The target, an acyltransferase from Gammaproteobacteria: MEGQGNRLIIDQGCHLKGLVIEVLGNHCTLVIGKRVKNTGPGKLSCREAGTRLLIGDDSLLATGITMLTSDGHDIYDASGQRINAANDIVIGRRVWIGQEVMILKGAQIGDDCIIGARATVTGKIAATSIAVGNPAKAIRANITWHERLTFAARGPRPPADPQHDRP

The starting binder, a nanobody: EVQLVESGGGLVKPGGSLRLSCAASGFTVSDYTMAWFRQAPGKEREFVSAIFKHDVTLYVDSVKGRFTISRDNAKNSLYLQMNSLRAEDTAVYYCAATKYLSTMPLDYDYWGQGTLVTVSS

In silico complex, binder last:
């Protein structure tokens, strides 16, 4: 962390391994919610003044993920206007982020989403969606997911009740 | 019974200031994500600002540096200080609450009735 007024909050119960975390600038805030897990190396970068990178509780980050609130360098149009300002990243609760996913500035991912491997998220993904591609687009809605493989459990598993998932 | 009641809207000239208030009852504001949304005529409801647990605040880009969200736990209330107001800030402003970490209106469980802010010469 470099600069003034920056905050890094890692809540209880997380299992983080090989995750590179940058909080660079002034008044930048990176929050990792409760019981967030990553399964291999990745990078979370919250850069440029006043930006937020927020990850909700119980989310699962696969190997090789990258989250960047900033492009790292300025881009100007022909009139000299900067066109690539940094922006926040907000990831909801129980989001499964697949292998080698990129999540870029301005991305907002609702609760209970699955982001398919190697997708690039640049916009808003509604809750309970599967999103894939570059740029990532929702291809299915009203889904749930489970951390354990089927062979690790026996018997039926009821789907999450959307009304029960609201506190 | 959960209620959110907004107040403080009105007519103001460009460059002026207003402070919106939202009184909450039926739950403790410090346990929730509290947010302001706004809806201009003919447009979708859009995120303005939120305050999360640990007083982490978030603002939409168009209001950063001009608006300040805060809460008063003793009064169980949420505030939005709006400075340097512009015509494009004209909208009905809504107070909202959820247990989620979200900027999306569909994730918010409780809503106020709204207070009108008009920025006009």
């Amino acid at each position: 962390m470099e600069g003034q007024g920056n905050r890094l909050i890692i809540d209880q119960g997380c299992h983080l391994k090989g995750l590179v975390i940058e909080v660079l600038g002034n008044h930048c805030t990176l929050v990792i919610g409760k019981r967030v897990k990553n399964t291999g190396p990745g990078k979370l970068s919250c850069r440029e003044a006043g930006t937020r990178l927020l990850i909700g509780d119980d989310s699962l980050l696969a190997t090789g993920i990258t989250m960047l609130t900033s492009d790292g360098h300025d881009i100007y149009d022909a009139s000299g206007q900067r066109i690539n300002a940094a922006n926040d990243i907000v990831i909801g609760r129980r989001v499964w982020i697949g292998q080698e996913v990129m999540i870029l500035k301005g991305a907002q991912i609702g609760d209970d989403c699955i982001i398919g491997a190697r997708a690039t998220v640049t916009g808003k993904i509604a809750a309970t969606s599967i999103a894939v591609g570059n740029p990532a687009k929702a291809i299915r809605a009203n889904i749930t997911w489970h951390e354990r493989l089927t062979f690790a459990a026996r018997g039926p598993r009821p789907p999450a009740d959307p009304q029960h998932d609201r506190p | 019974e959960v209620q959110l009641v907004e107040s403080g809207g009105g007519l103001v000239k460009p460059g002026g200031s207003l402070r919106l208030s939202c009184a909450a009852s039926g739950f403790t504001v410090s346990d929730y994500t509290m947010a302001w949304f706004r809806q201009a005529p003919g447009k979708e409801r859009e995120f303005v600002s939120a305050i999360f647990k640990h007083d982490v605040t978030l603002y939409v880009d168009s209001v950063k540096g001009r608006f300040t969200i805060s809460r008063d736990n003793a009064k169980n209330s949420l505030y939005l200080q709006m400075n340097s107001l512009r015509a494009e800030d004209t909208a009905v402003y809504y107070c909202a609450a959820t247990k989620y970490l979200s900027t999306m209106p569909l994730d918010y469980d409780y809503w106020g009735q709204g207070t009108l802010v008009t920025v006009s010469s």

Residues are numbered sequentially along each chain, without an antibody numbering scheme. All structures and effects on binding described here came from computational prediction, and none from an experiment.

The site spanned several strands of the target and their adjoining loops. The strands offered Ile9, Thr29, Val31, Leu54 and Val90 as packing surfaces, alongside Arg7 and Arg52. The loops carried many charged and polar groups, including Asp11, Lys34, Asp57, Asp88, Arg93, Gln108 and Asp111.

In the starting model, the binder's CDR2 loop lay across the strands, with its Phe52, His54, Val56, Thr57 and Leu58 all in contact. Framework Lys64 formed a salt bridge with target Asp88. In CDR3, the binder's Tyr100, Leu101, Thr103 and Met104 met the target, and its Asp107 lay near target Asp111. Each mutant was made from, and compared with, the best design at that point, called the parent.

Y100N, in CDR3, ranked higher than the starting design and became the parent. The binder's tyrosine had rested against target Arg93 and Asp111, whereas asparagine hydrogen-bonded to both. An amide can donate and accept hydrogen bonds, which probably suited this oppositely charged pair. Over in CDR2, binder His54 also gained a hydrogen bond to target Asp11.

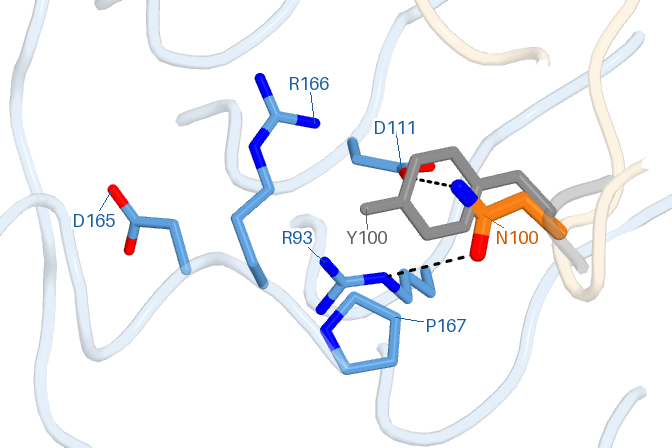
Y100N, with the old side chain in gray, the new one in orange, and target residues including Arg93 and Asp111 in blue. The close-ups each come from a single predicted structure, whose polar contacts are dashed; the description keeps to bonds found in a majority of the models.

H54D in CDR2, combined with L101V in CDR3, ranked far lower. In the parent, binder His54 engaged target Arg7, Ile9 and Asp11, while binder Leu101 lay against target Leu54 and Ile55. The mutant could not be placed reliably on the target. A new negative charge near target Asp11 or a shorter hydrophobic side chain could each have hurt, and this pair did not separate them.

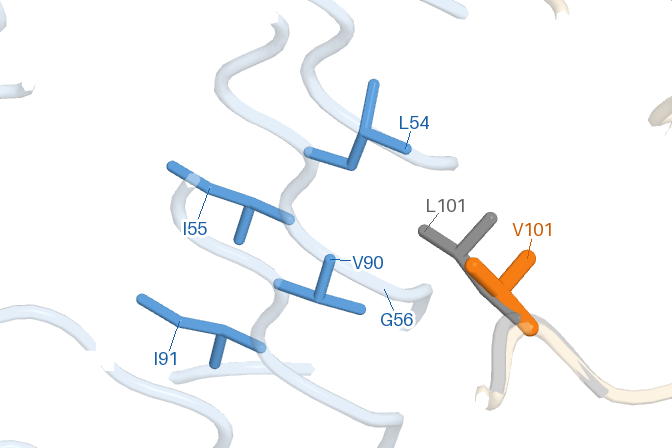
L101V, laid onto the parent's pose, near target Leu54, Ile55 and Val90.

The CDR2 substitution D55G was computed to be unfavorable. Aspartate and glycine alike only grazed target Arg7, but nearby binder Lys53 lost its salt bridge with target Asp57 and came close to the like charge of target Lys34. Binder Thr103 gained packing on target Val90. Glycine loosens a backbone, so the aspartate may have helped hold the loop in shape.

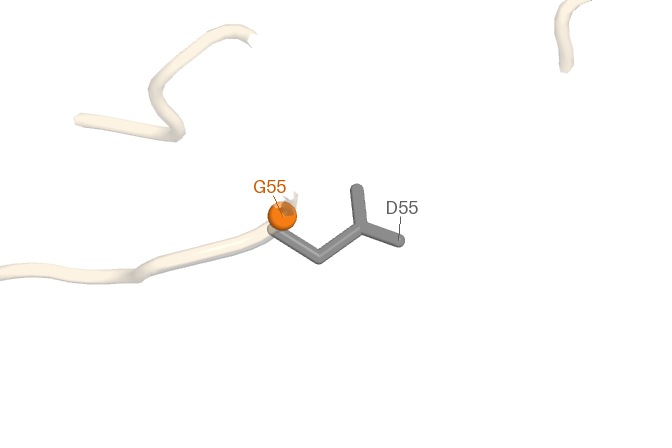
D55G, with no target residue close enough to be drawn.

T57S, also in CDR2, left the ranking essentially unchanged and was not kept. Binder Thr57 had hydrogen-bonded to target Arg52 through both backbone and side chain, and serine retained only the backbone bond. The side-chain bond therefore seemed to contribute little.

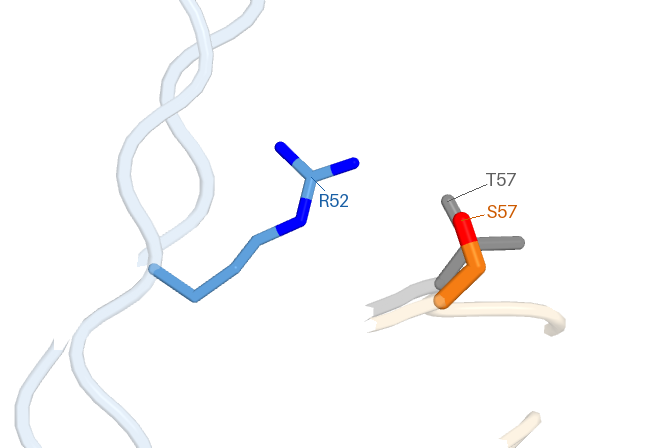
T57S beside target Arg52.

Pairing F52Y with V56L in CDR2 was computed to be strongly unfavorable. Binder Phe52 had touched target Leu54, and binder Val56 had sat against target Thr29 and Leu54. No trustworthy bound arrangement emerged for the mutant. Both substitutions added bulk against the strands, so crowding was plausible, though neither could yet be singled out.

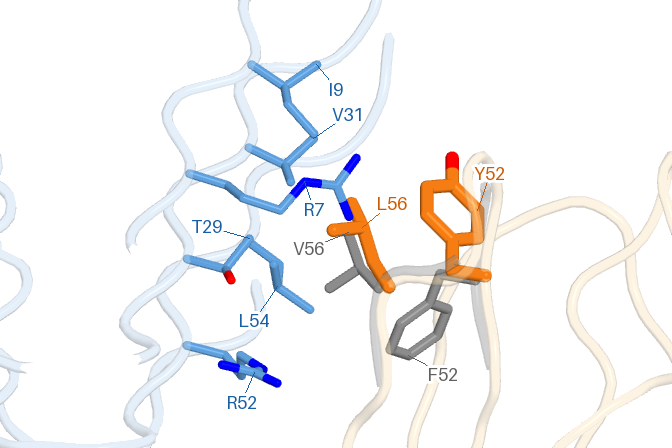
F52Y and V56L, laid onto the parent's pose, with target Thr29, Val31 and Leu54.

With L58R in CDR2, the design ranked far lower. The binder's leucine had packed against target Arg52 and Asp88, and with arginine the model no longer settled on a dependable complex. Although arginine could in principle pair with the aspartate, it would also bring a long, positive side chain up to the target's own arginine. Charged residues have nonpolar stems, and leucine may have been using those.

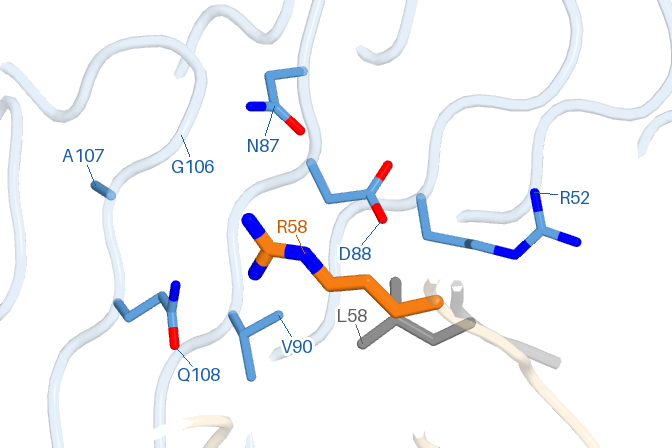
L58R among target Arg52, Asp88 and Val90.

H54D on its own also ranked far below the parent. Binder His54 had made a backbone hydrogen bond to target Arg7, packed against Ile9 and hydrogen-bonded to Asp11; the mutant's placement was uncertain. Aspartate removed the ring and would have faced the target's Asp11 with a like charge, either of which could explain the loss. This substitution sufficed to account for the earlier double mutant, leaving the effect of L101V unknown.

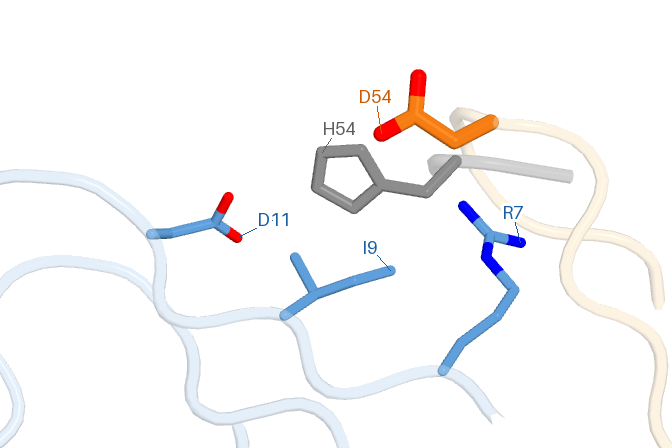
H54D, laid onto the parent's pose, beside target Arg7, Ile9 and Asp11.

V56Y was computed to be highly unfavorable. The binder's compact valine had fitted against target Thr29 and Leu54, and the tyrosine mutant yielded no reliable complex. Strands make a fairly rigid surface, so there was probably too little room for an aromatic ring.

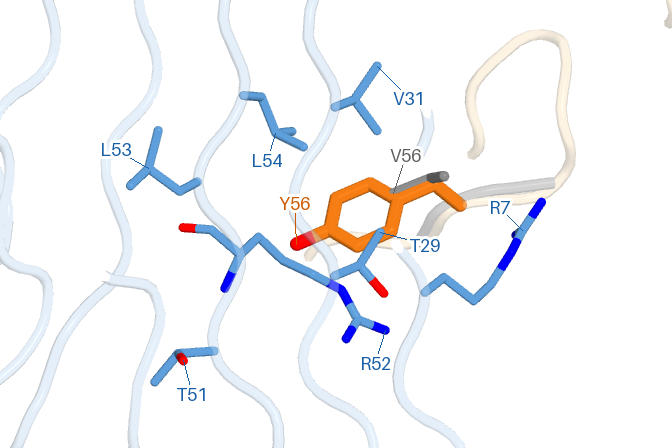
V56Y, laid onto the parent's pose, near target Thr29, Val31, Arg52 and Leu54.

The L58W mutant ranked much lower than the parent. Tryptophan replaced the leucine lying against target Arg52 and Asp88, and the binder's position became doubtful. Since tryptophan is uncharged, repulsion could not be the whole explanation at this position, and size or shape seemed likely to matter.

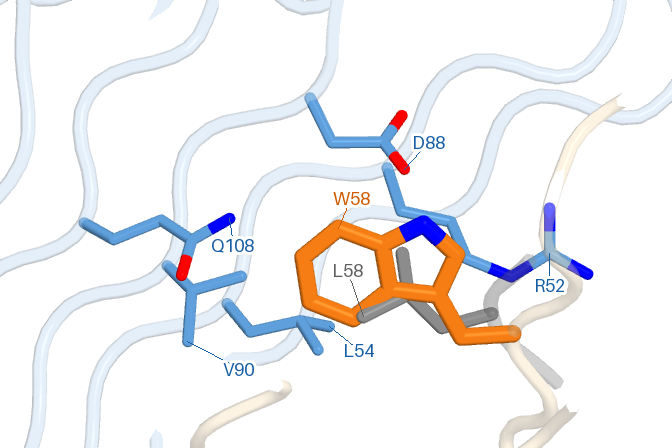
L58W with target Arg52, Leu54, Asp88 and Val90.

A smaller aromatic substitution, L58F, was likewise computed to be strongly unfavorable. Again the prediction offered no credible arrangement in place of leucine's packing on target Arg52 and Asp88. Hydrophobicity alone was apparently insufficient, perhaps because a flat, rigid ring could not occupy the space that a branched chain did.

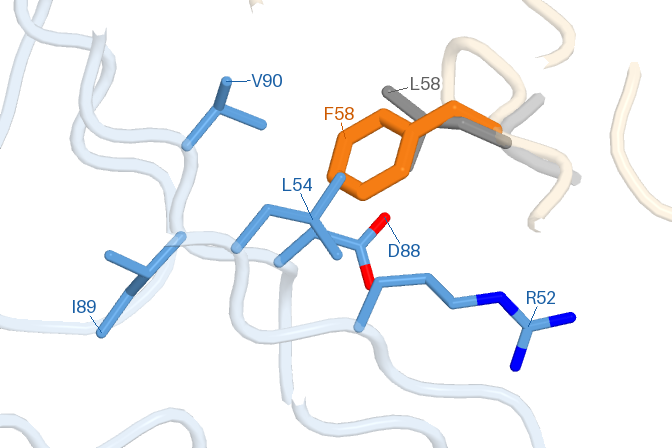
L58F with target Arg52, Leu54, Asp88 and Val90.

F52Y alone ranked higher and was carried forward. Where phenylalanine had packed against target Leu54, tyrosine only brushed Leu54 and Gly56, while binder Leu58 gained contact with target Val90. A small resettling of CDR2 may have helped, but the contacts did not clearly explain the gain. The result also pointed to V56L, alone or in combination, as the liability in the earlier pair, consistent with limited room at binder position 56.

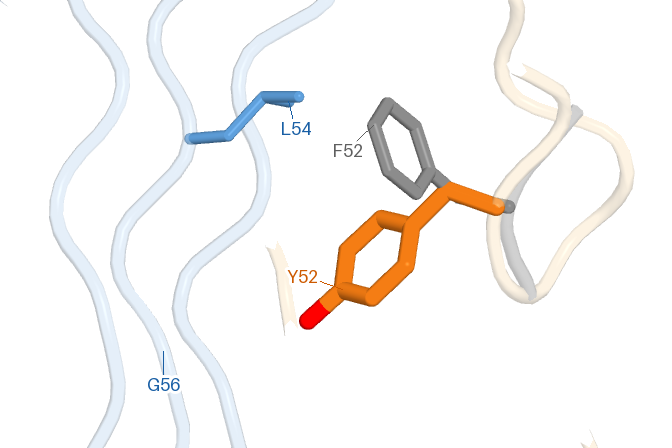
F52Y beside target Leu54 and Gly56.

Together, L58M in CDR2 and T103N in CDR3 ranked lower than this new parent. Methionine kept leucine's contacts with target Arg52, Leu54 and Val90 and added Asp88, and binder Tyr52 now packed against target Leu54. Asparagine, however, lost threonine's hydrogen bond to target Gln108 and only skimmed that residue and Val90. The lost bond was a plausible cost, but the two substitutions were not tested separately.

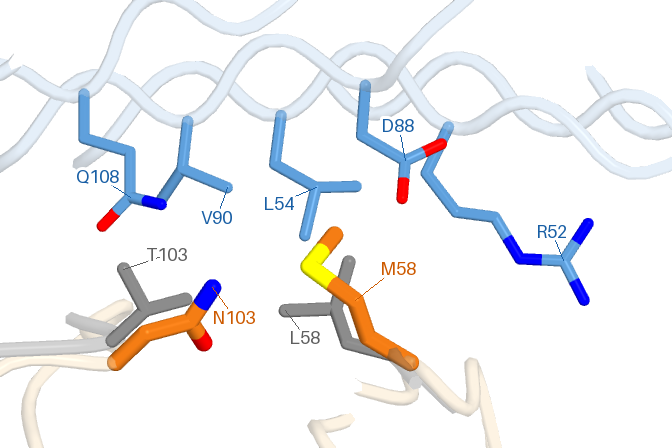
L58M and T103N with target Arg52, Leu54, Asp88, Val90 and Gln108.

The CDR3 pair L101I and D107G was computed to be favorable, and both entered the parent. Isoleucine stayed on target Leu54 but gave up leucine's contact with Val90. Binder Asp107 had scarcely reached target Gly110 and Ala127, and glycine made no lasting contact. Binder Val56 also lost its packing on target Leu54, and binder Asn100 its hydrogen bond to target Arg93.

These losses did not explain an improvement. Removing an acid that had started out near target Asp111 may have eased repulsion, or the loop may have adopted a less strained shape, but neither substitution could be credited alone.

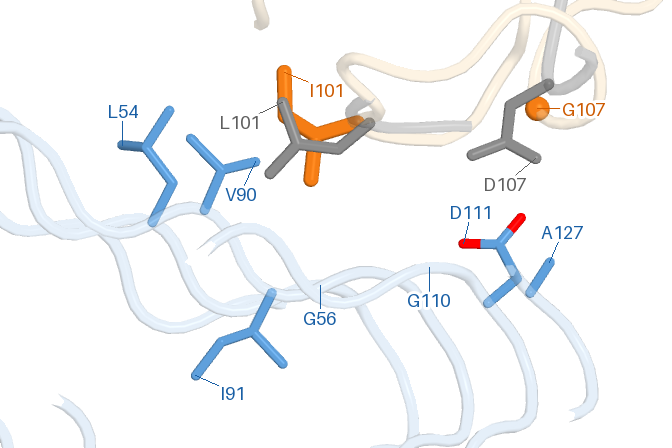
L101I and D107G with target Leu54, Val90, Gly110, Asp111 and Ala127.

K53R, in CDR2, ranked about level with the parent, so lysine stayed. Both side chains formed salt bridges with target Asp11 and Asp57. Arginine lost lysine's packing against Asp11 and approached target Lys34, but preserving the positive charge between the acids appeared to matter more than these details.

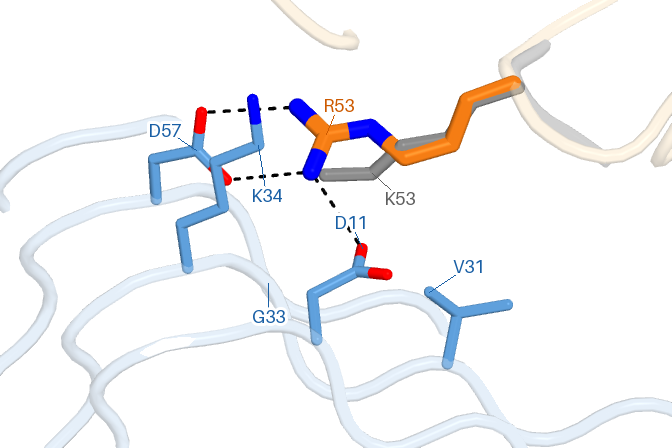
K53R near target Asp11, Lys34 and Asp57.

G107Y sent the design far lower in the ranking. Unlike glycine, tyrosine packed against target Gly110 and Ala127 and hydrogen-bonded to the Ala127 backbone, and binder Val56 picked up target Val31. Meanwhile, the binder's Lys53, Thr103 and Met104 lost packing on target Asp11, Val90 and Gly110, respectively. The ring may have won its local contacts by displacing the rest of the binder, a reason to inspect the whole interface after any substitution.

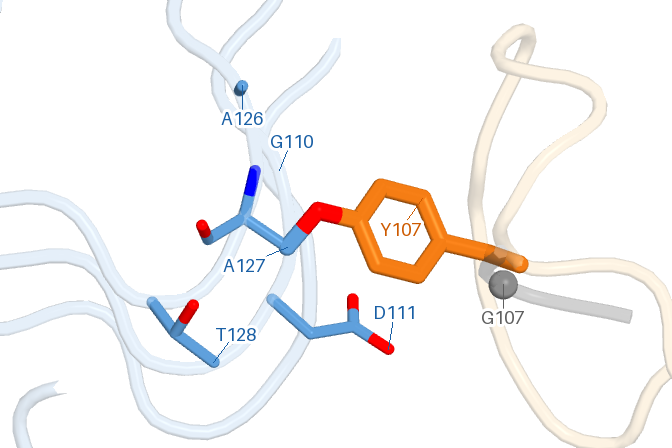
G107Y beside target Gly110, Asp111 and Ala127.

At the neighboring CDR3 position, L106D ranked higher and became the parent. Leucine had made no persistent contact, whereas aspartate hydrogen-bonded to the backbone of target Ala127. Binder Met104 lost its packing on target Gly110. A carboxylate is a good acceptor for a backbone NH, and exchanging an apparently idle hydrophobic group for this small anchor probably outweighed the loss.

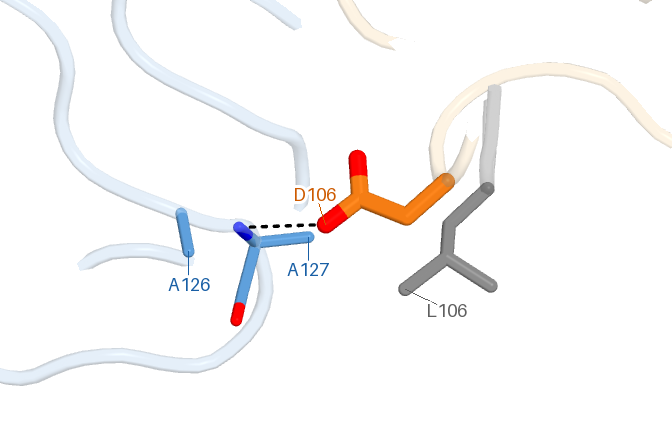
L106D beside target Ala126 and Ala127.

H54F was computed to be roughly neutral and was not retained. Phenylalanine kept the backbone hydrogen bond to target Arg7 and the contact with Ile9, and replaced histidine's hydrogen bond to target Asp11 with packing against Asp11 and Val31. Taken with H54D, this suggested that the position needed a ring, or at least no negative charge, more than that particular side-chain bond.

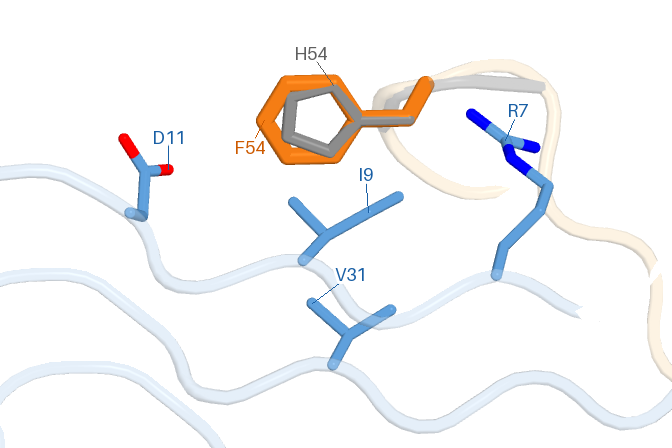
H54F with target Arg7, Ile9, Asp11 and Val31.

The charge reversal K53D ranked far lower. Lysine's salt bridges with target Asp11 and Asp57 disappeared, the new aspartate sat close to the like charge of Asp11, and binder His54 lost its hydrogen bond to that same residue. The aspartate did pair with target Lys34, and binder Val56 reached target Val31, but these gains evidently did not compensate. Alongside K53R, the result argued for a positive charge here.

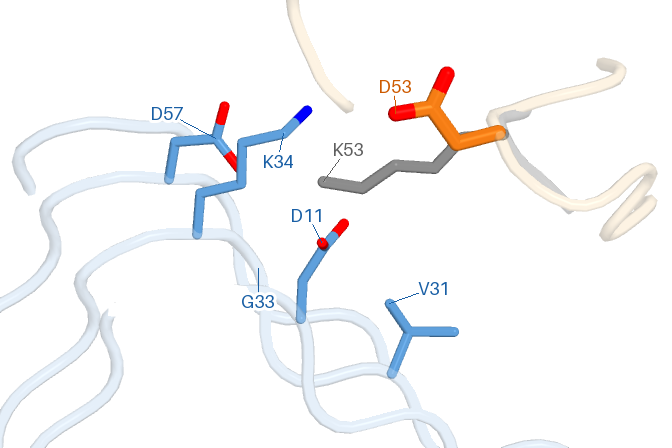
K53D near target Asp11, Lys34 and Asp57.

The best design overall carried F52Y, Y100N, L101I, L106D and D107G. It ranked far higher than the start, and its interface was predicted with confidence.

Its sequence: EVQLVESGGGLVKPGGSLRLSCAASGFTVSDYTMAWFRQAPGKEREFVSAIYKHDVTLYVDSVKGRFTISRDNAKNSLYLQMNSLRAEDTAVYYCAATKNISTMPDGYDYWGQGTLVTVSS

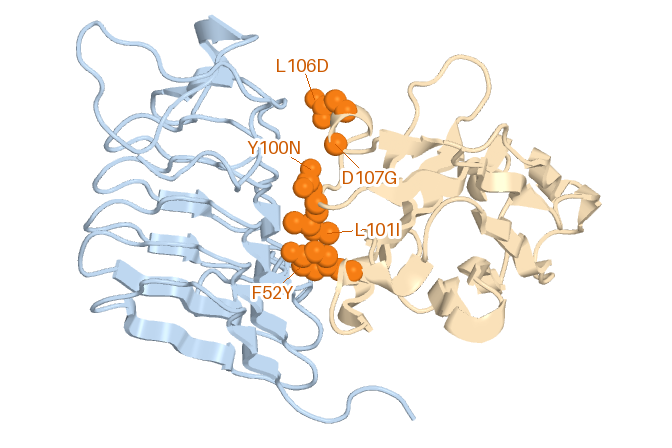
The whole final complex, with the target in pale blue, the binder in pale orange, and side chains that differ from the start as orange spheres.

Against this target, the predictions favored a closely fitted CDR2. Binder position 53 called for lysine or arginine to bridge target Asp11 and Asp57, and position 54 for histidine or phenylalanine over target Ile9. Modest aliphatic side chains suited the strands, with binder Val56 on target Thr29 and binder Leu58 among target Arg52, Leu54, Asp88 and Val90. Tyrosine was preferred to phenylalanine at binder position 52, and aspartate to glycine at 55, while threonine or serine at 57 maintained the backbone bond to target Arg52. Framework Lys64 paired with target Asp88 but was never varied.

In CDR3, the predictions favored small polar groups facing the target's loops: binder Asn100 at target Asp111, Thr103 at target Gln108, and Asp106 at the backbone of target Ala127. Binder Ile101 covered target Leu54, and the unvaried binder Met104 lay against target Gln108, Ile109, Lys124 and Ile125. Support for the binder's Ile101 and Thr103 came only from paired substitutions. The changes to avoid, by these predictions, were acids at binder positions 53 and 54, added bulk at 56, arginine or aromatic rings at 58, and a large ring in place of glycine at 107.